# Shaping an antibody against GhoS

The binder covers a largely helical surface of the endoribonuclease GhoS, where exposed leucines and a valine lie among lysines and glutamines. It is an antibody Fv, made of a heavy and a light variable domain.

Target: MSQSATTCFVVTFRYQEEGLADLAKLTGQLTLQGFVTSVADENGVPHELGSNSFALITPLDQEDVRQLAQKLGQVALGKAPEADIVTYEDYVKRLHTDT

Starting design: VH: QVQLQESGPGLVKPSETLSLTCSISGVSISGSFWSWIRQSPGKGLEWIGYILHKIFTNYNPSLKSRLTISVDTSKNQFSLKITSVTAADTAVYYCASDDDEELSIFAYWGQGTPVTVSS VL: EIVLTQSPATLSVSPGGRASLSCRASQSVNNLFSWYQQKPGQAPRLVIYGVSNRATDISPRFSGSRSGTDFNLTISRMQSGDFAVYFCQQQSSDSATFGQGTKLEIK

A model of the two together, with the target as the first chain:
Amino acid sequence: MSQSATTCFVVTFRYQEEGLADLAKLTGQLTLQGFVTSVADENGVPHELGSNSFALITPLDQEDVRQLAQKLGQVALGKAPEADIVTYEDYVKRLHTDT
Amino acid sequence: QVQLQESGPGLVKPSETLSLTCSISGVSISGSFWSWIRQSPGKGLEWIGYILHKIFTNYNPSLKSRLTISVDTSKNQFSLKITSVTAADTAVYYCASDDDEELSIFAYWGQGTPVTVSS
Amino acid sequence: EIVLTQSPATLSVSPGGRASLSCRASQSVNNLFSWYQQKPGQAPRLVIYGVSNRATDISPRFSGSRSGTDFNLTISRMQSGDFAVYFCQQQSSDSATFGQGTKLEIK
């Protein structure tokens, strides 16, 4: 019997920031729906994501998560953000490469 | 264009469960906010809750403990259940959806269905 | 919770006249602010979204605006189909709330 496969995705929002309240509203809305701002590695050590980045562990596919995040961001911000999404593995890989 | 139609029993006895269905045509149920709103003489228009992406729900805090909103993708429908109803739940019930181009969560509305809670 | 208070409760306007409806939010809200028109026996109909944008097929005689927490809907050159009840609505990150309505009736 196979378990439903889940993936950890990282969504990063881009929008014209109009103050610190925007990030707080975005964070509140996303975390209400189960997104997180840090991800623990296999040793249980938490790693903070960058500003405007949020993770979700989910069986949804990547495009479903992007649309979900975009709609939640729109509600939080009152304006339509761009939402870029990668897997957590790719997110970490890009951070490692950029150093 | 999106079309929404509410259905369900118009009369429900106190303490029982109110159960309504919204049938969707013109689009598939996915990616949108699918909402329930009710209207009564005493409370006017009251948002009940929504479901997003078939599994993410947000409920009016005053009703949250009694609510379930769910989706049946195969029938292109979403539903509302309110448990332990009282006379205060008597209202016209609407389903609604957003539009991708308009920044309004309630861009399209069903015709509404009256529900009376009475013995 | 954000409370929306509409005024006046009833507004009488002659055909061809101009109506101005007010809605005040109890605290700061974002731009997800809408106005709906409802005629007897019908569902509400979206008129204005995003504070000032007209919904599809809404006459340019309708306009919306805001100043801080005060929102206004203006209808110019009133026609018979414009006499209805109007509701304001806000969408916050955790809820949506409606004003109690303003009845716009023929003078």

The prefixes H: and L: mark heavy- and light-chain residues, numbered sequentially along each chain; unprefixed residues belong to the target. All structures and binding effects here are computed, and none has been tested by experiment. Each step is compared with the working design, the best up to that point.

## Step 1: L:L32A/L:S92G

Q: L:L32 in CDR-L1 rests against V75 and G78, while L:S92 in CDR-L3 grazes V75. Would L:L32A/L:S92G be predicted to bind better or worse than the start?

A: Far better, and it becomes the working design. The antibody shifts, with L:A32 skimming V75 through G78 and L:G92 brushing K25 and Q29. H:F33 reaches L72, H:Y50 hydrogen-bonds to Q29 and H:N58 meets target L32, while L:N30 leaves G78. Removing bulk probably lets the antibody settle more favourably, though neither substitution can be credited alone.

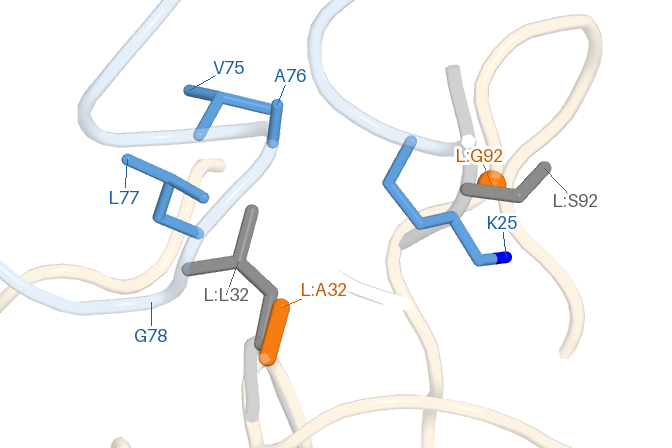
L:L32A/L:S92G near K25 and V75 through G78, with the old binder laid onto the new pose, old side chains gray, new ones orange and target residues blue. The close-ups each come from a single predicted structure, whose polar contacts are dashed; the text goes by what most predictions agree on, which may be fewer bonds.

## Step 2: H:F33L

Q: H:F33 in CDR-H1 lies against K71, L72 and V75. How would you characterise the predicted effect of H:F33L?

A: Favourable: modelled binding improves, and the leucine is kept. It only grazes V75, and L:Q91 loses its packing there, but H:H53 meets Q67 and the L:S93 backbone hydrogen-bonds to Q29. The smaller side chain may help by letting other loops seat themselves.

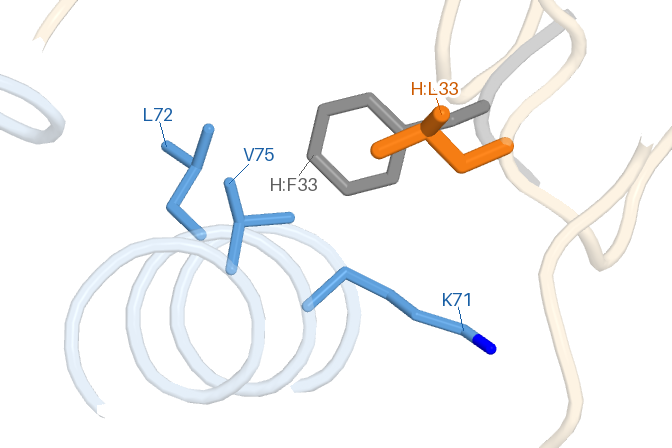
H:F33L beside K71, L72 and V75.

## Step 3: L:A32V/L:G92N/L:S93W

Q: L:A32 skims V75 through G78, and L:G92 shares a backbone hydrogen bond with V75. L:S93 touches K25 and bonds to Q29 through its backbone. Does L:A32V/L:G92N/L:S93W do anything to predicted binding?

A: Yes, it weakens it greatly, leaving no reliable model of the complex. All three substitutions add bulk close to the target, so crowding is plausible.

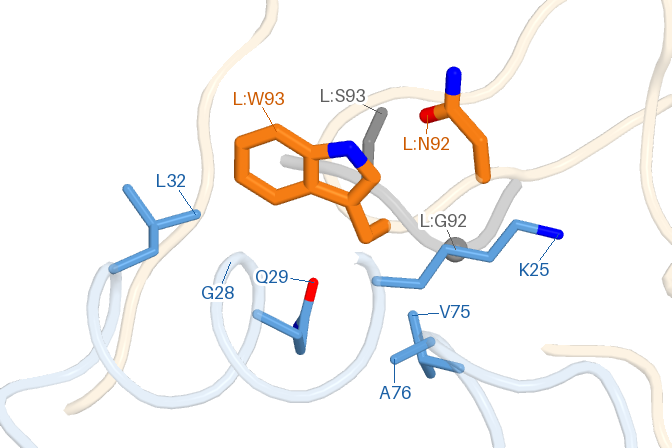
L:S93W and L:G92N near K25, Q29 and V75.

## Step 4: H:N58D/H:L103V/H:I105E

Q: H:N58 in CDR-H2 touches target L32. In CDR-H3, H:L103 covers G78, K79 and A80, and H:I105 meets V75. Does H:N58D/H:L103V/H:I105E compromise modelled binding?

A: Yes, severely, and the antibody's placement becomes uncertain. Two negative charges now face nonpolar side chains, which may cost them hydration without offering a partner. The shorter valine could also contribute.

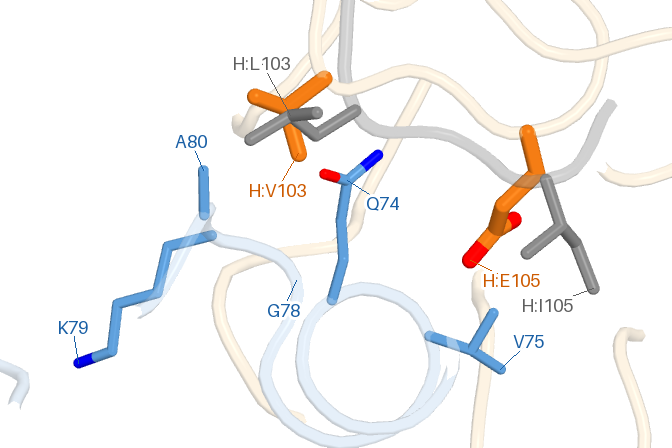
H:L103V and H:I105E near V75, G78, K79 and A80.

## Step 5: H:G31Y/L:A32F/L:G92L

Q: H:G31 in CDR-H1 brushes K71, L:A32 skims V75 through G78, and L:G92 bonds to the V75 backbone. Is H:G31Y/L:A32F/L:G92L likely to reinforce the interaction?

A: No, it is predicted to undermine it badly, and no dependable arrangement emerges. Large side chains replace three tiny ones, probably where there is too little room.

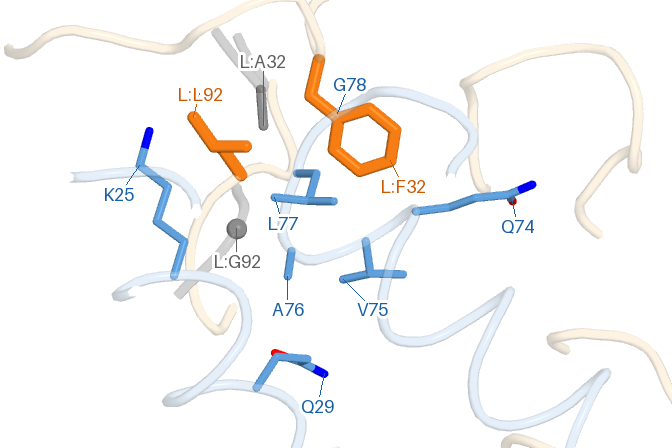
L:G92L and L:A32F near K25, Q29 and V75 through G78.

## Step 6: L:V29I/L:N30R

Q: In CDR-L1, L:V29 grazes L20 and K25. L:N30 touches L20 and hydrogen-bonds to D22 and the A76 backbone. Is predicted binding impaired by L:V29I/L:N30R?

A: Yes, impaired. The isoleucine makes no lasting contact, and the arginine reaches to E18, lying against it and bonding to its backbone. L:S28, L:N31 and L:Q91 gain contacts, but these apparently do not replace the asparagine's bridge between two parts of the target.

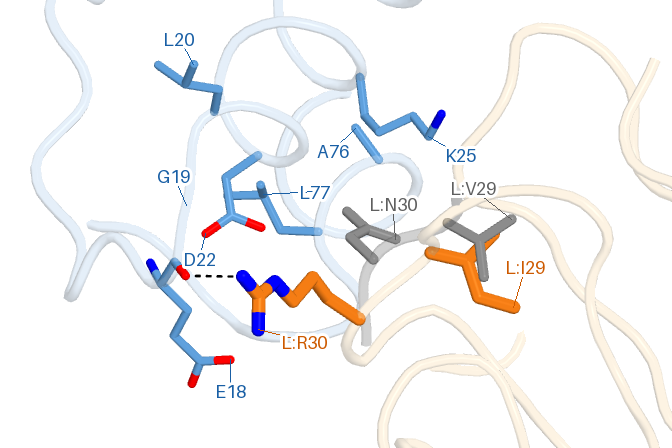
L:N30R/L:V29I near E18, L20, D22, K25 and A76.

## Step 7: L:Q91M/L:S93A

Q: In CDR-L3, L:Q91 hydrogen-bonds to the V75 backbone, while L:S93 touches K25 and bonds to Q29. Would L:Q91M/L:S93A be expected to bind better or worse than the working design?

A: Worse. The methionine lies against V75 and its backbone bonds to K25, while the alanine holds Q29 through its backbone. L:N30 gains a bond to K25, and L:G92 one to Q29. These contacts do not explain the decline, though losing the serine hydroxyl may matter.

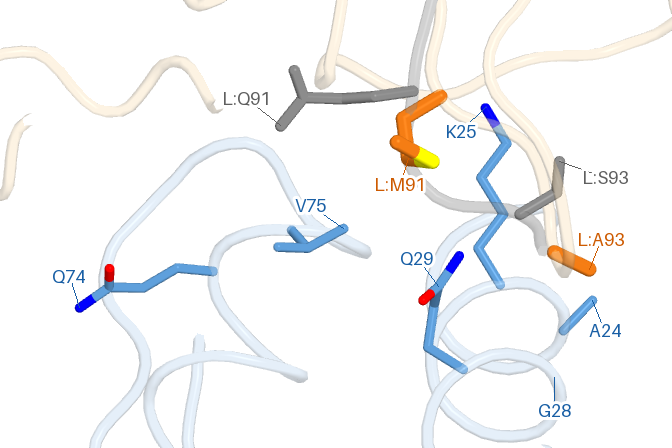
L:Q91M/L:S93A near K25, Q29 and V75.

## Step 8: L:R54L

Q: L:R54 in CDR-L2 has no persistent contact with the target. What is the predicted effect of L:R54L?

A: Neutral: modelled binding is about the same, and the arginine stays. The leucine also makes no lasting contact, so the position seems to lie outside the interface.

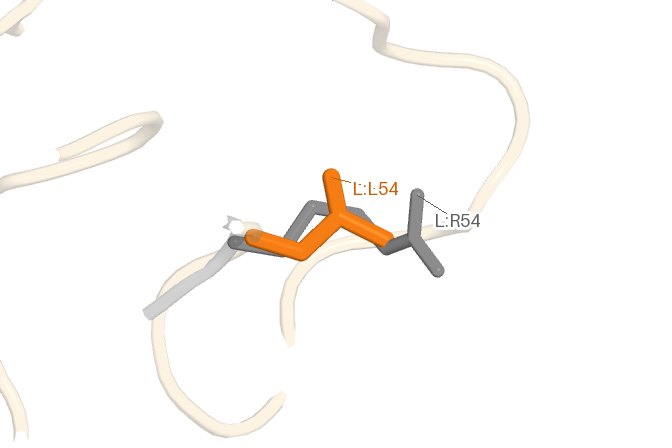
L:R54L, with no target residue close enough to be drawn.

## Step 9: L:G92W

Q: L:G92 bonds backbone to backbone with V75. Does L:G92W alone change predicted binding at all?

A: Yes, it weakens it drastically, and the complex cannot be modelled with confidence. The loop probably needs glycine's small size or backbone flexibility, which would also fit the poor results with asparagine and leucine here.

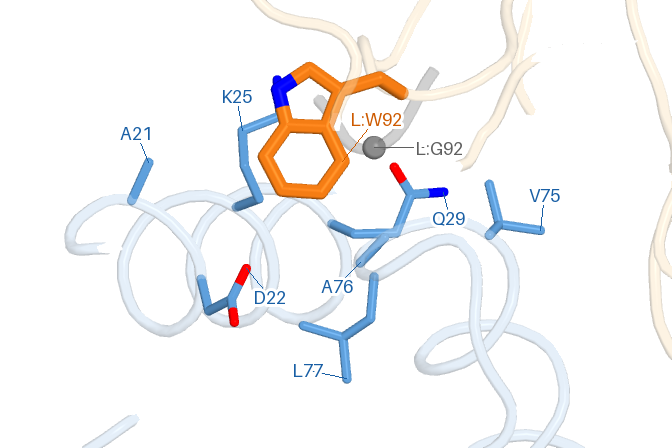
L:G92W near K25, Q29, V75 and A76.

## Step 10: H:S28L/H:D100S/L:Q91M

Q: H:S28 in CDR-H1 makes no lasting target contact, H:D100 in CDR-H3 forms a salt bridge with K71, and L:Q91 bonds to the V75 backbone. Tell me if H:S28L/H:D100S/L:Q91M compromises predicted binding.

A: It does, heavily, and no trustworthy placement remains. Removing a charged partner of K71 is a plausible cause, but it is not tested separately.

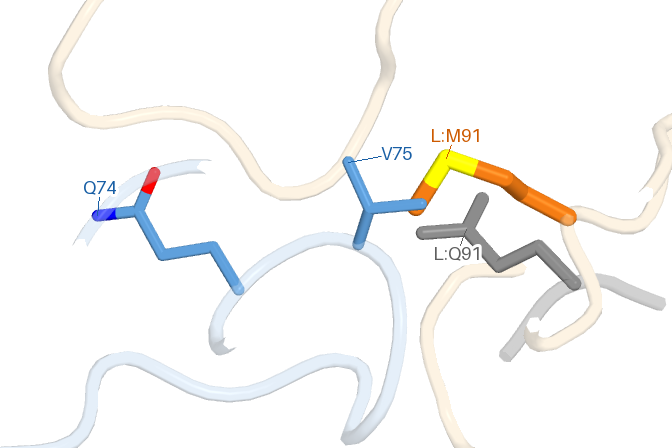
L:Q91M beside Q74 and V75.

## Step 11: H:L103F

Q: H:L103 covers the loop residues G78, K79 and A80. Is the interaction likely to be reinforced by H:L103F?

A: No, it is predicted to stay much as it is, so leucine remains. The ring keeps those contacts and adds Q74. This spot appears to have room for a larger hydrophobe without rewarding it.

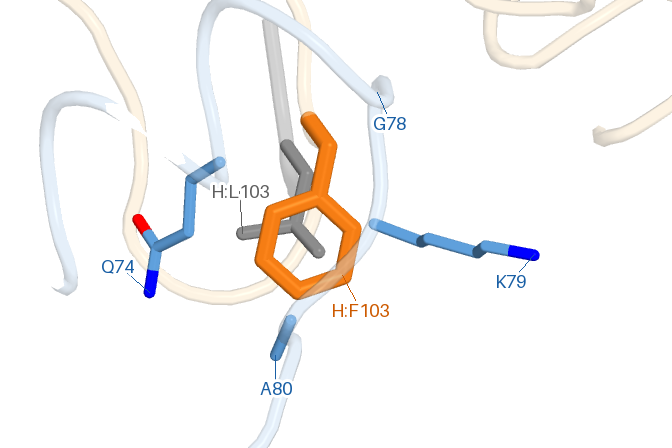
H:L103F beside Q74, G78, K79 and A80.

## Step 12: H:I105L

Q: H:I105 sits against V75. Is modelled binding impaired by H:I105L?

A: Yes, it is. Leucine still touches V75, so the contacts offer no explanation. Isoleucine branches closer to the backbone, which may fit the valine or support CDR-H3 better.

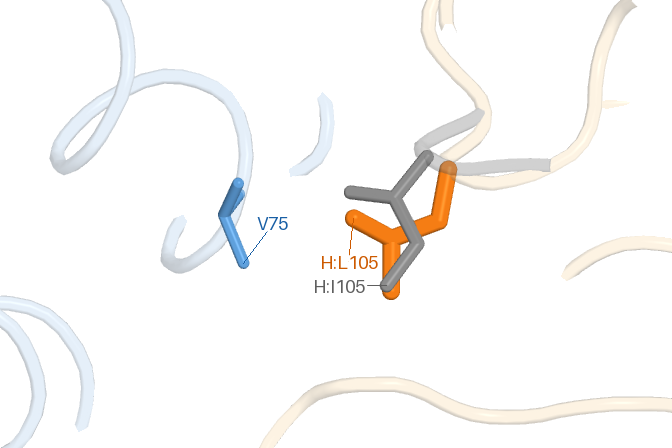
H:I105L beside V75.

## Step 13: H:G31E/H:F56W

Q: H:G31 brushes K71, and H:F56 in CDR-H2 nestles against Q33, L60 and L68. Would H:G31E/H:F56W be predicted to bind better or worse?

A: Far worse, with no convincing bound arrangement. Glutamate might seem a match for K71, but both variants that replace this glycine fare badly. Tryptophan may also be too large for the phenylalanine's site; the effects cannot be separated.

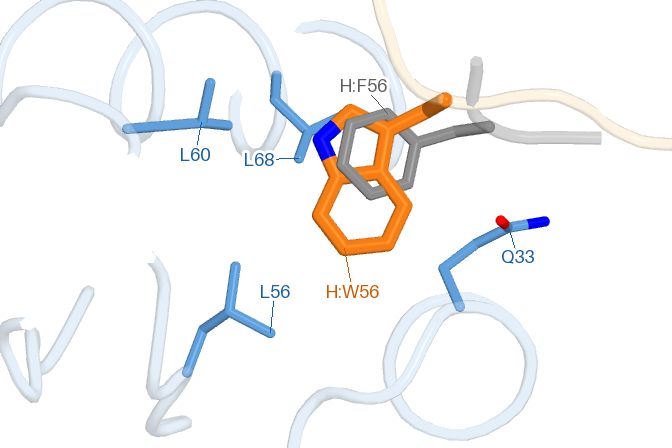
H:F56W near Q33, L56, L60 and L68.

## Step 14: H:L52R

Q: H:L52 in CDR-H2 lies against L68, K71 and L72. How would you describe the computed effect of H:L52R?

A: Strongly unfavourable: predicted binding suffers, and the antibody has no well-defined position. Arginine brings a long, positive side chain to two leucines and a lysine, probably spoiling hydrophobic packing and adding repulsion.

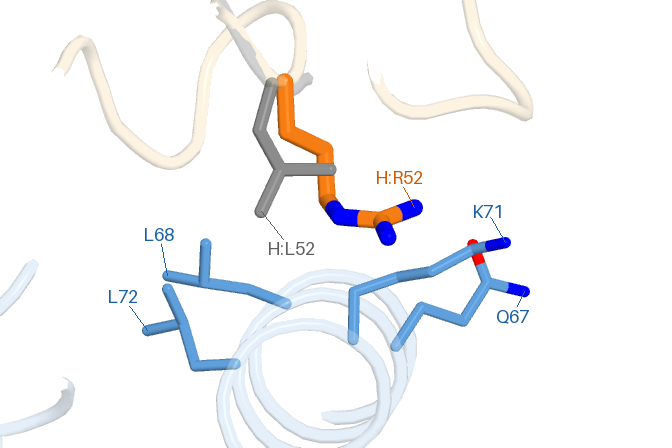
H:L52R near Q67, L68, K71 and L72, with the variant laid onto the earlier design's pose.

## Step 15: L:N31S/L:V51A/L:Q91M

Q: L:N31 in CDR-L1 hydrogen-bonds to E18, L:V51 in CDR-L2 has no regular target contact, and L:Q91 bonds to the V75 backbone. Does L:N31S/L:V51A/L:Q91M do anything to predicted binding?

A: Yes, it strengthens it, and all three substitutions enter the working design. Serine keeps the E18 bond, alanine stays clear of the target, and methionine lies against V75 while its backbone bonds to K25. Framework residue L:R66 gains a salt bridge with E18, L:N30 bonds to K25, and H:L33 meets K71. The smaller residues may let L:R66 approach. Methionine also appears in two poorer variants, so the gain belongs to the combination.

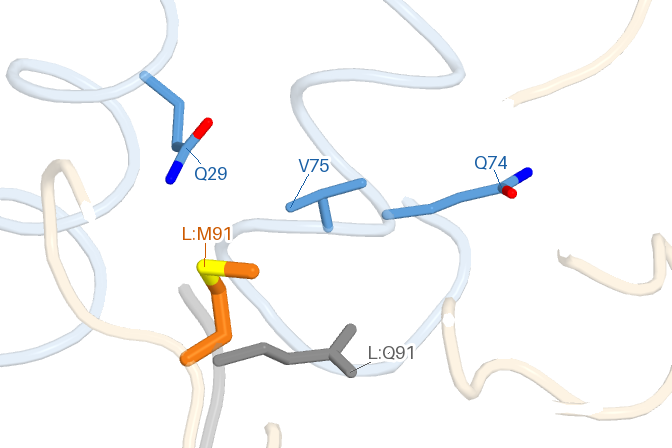
L:Q91M near Q29, Q74 and V75.

## Step 16: H:L33F/L:S93L

Q: H:L33 touches K71, and the L:S93 backbone hydrogen-bonds to Q29. Does H:L33F/L:S93L compromise expected binding?

A: Yes, greatly. Phenylalanine adds contact with V75, while leucine rests against G28 and Q29 without the former bonds. H:Y50, H:H53 and L:N30 find new partners, but H:T57 loses its bond to Q33, H:N58 leaves target L32 and H:L103 leaves A80. Added bulk probably unseats the interface, consistent with step 2.

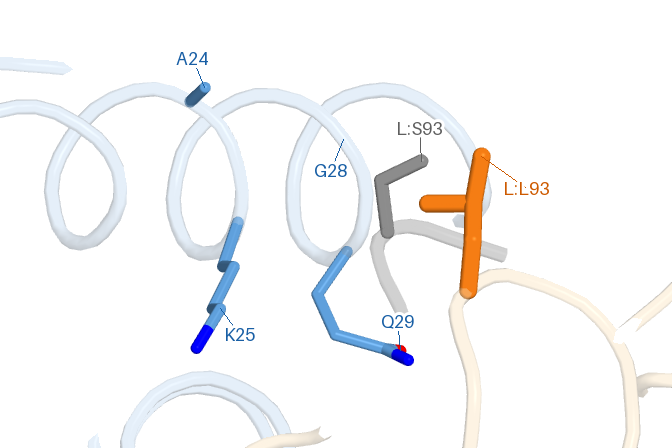
L:S93L near A24, K25, G28 and Q29.

## Step 17: H:L52R/H:L103Y/L:N30V

Q: H:L52 meets L68, K71 and L72, H:L103 covers G78 through A80, and L:N30 hydrogen-bonds to D22, K25 and the A76 backbone. Is H:L52R/H:L103Y/L:N30V likely to reinforce the interaction?

A: No, predicted binding falls sharply, and no credible complex is found. The arginine may be enough, given step 14. Valine also cannot make the asparagine's side-chain hydrogen bonds, while the tyrosine's effect is unknown.

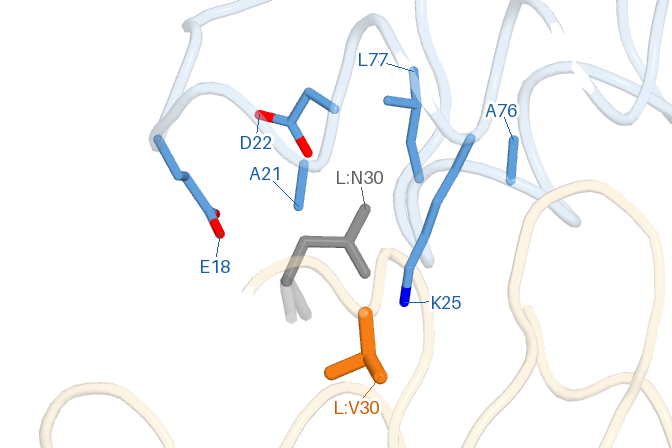
L:N30V near D22, K25 and A76, with the variant laid onto the earlier design's pose.

## The resulting design

The best design overall comes from step 15 and is predicted to bind far better than the start, with a confidently modelled interface. It carries H:F33L and L:N31S/L:L32A/L:V51A/L:Q91M/L:S92G.

Final design: VH: QVQLQESGPGLVKPSETLSLTCSISGVSISGSLWSWIRQSPGKGLEWIGYILHKIFTNYNPSLKSRLTISVDTSKNQFSLKITSVTAADTAVYYCASDDDEELSIFAYWGQGTPVTVSS VL: EIVLTQSPATLSVSPGGRASLSCRASQSVNSAFSWYQQKPGQAPRLVIYGASNRATDISPRFSGSRSGTDFNLTISRMQSGDFAVYFCQQMGSDSATFGQGTKLEIK

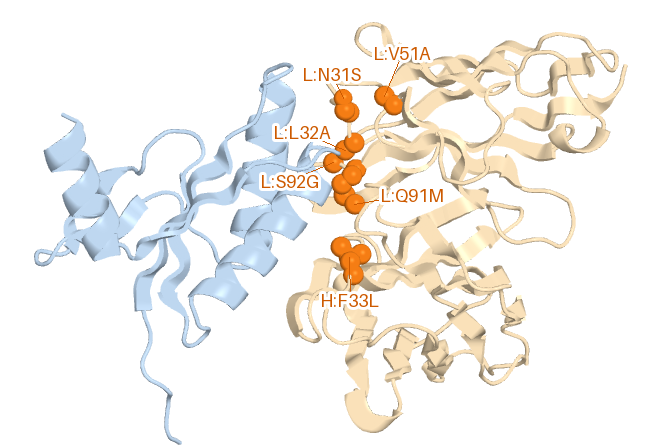
The whole final complex, with the target pale blue, the binder pale orange and side chains that differ from the start as orange spheres.

## What GhoS wants from a binder

The predictions favour hydrophobic side chains of the right shape along the helix bearing L68, K71, L72 and V75: leucine at H:33 and H:52, phenylalanine at H:56 and isoleucine at H:105. Leucine or phenylalanine serves at H:103, over G78 through A80. Methionine at L:91 meets V75, but is favoured only alongside L:N31S/L:V51A.

Polar contacts surround this patch. In the final model, H:D98 pairs with K71, L:S31 and L:R66 engage E18, and L:N30 links D22, K25 and A76. H:Y50 and the backbones of L:G92 and L:S93 hold Q29.

The predictions also favour keeping L:92 as glycine and, on evidence from combined substitutions, keeping L:32, L:93 and H:31 small and retaining L:N30 and H:D100. They argue against charges facing the nonpolar patch, especially arginine at H:52, and against adding bulk where the light-chain loops approach the target closely.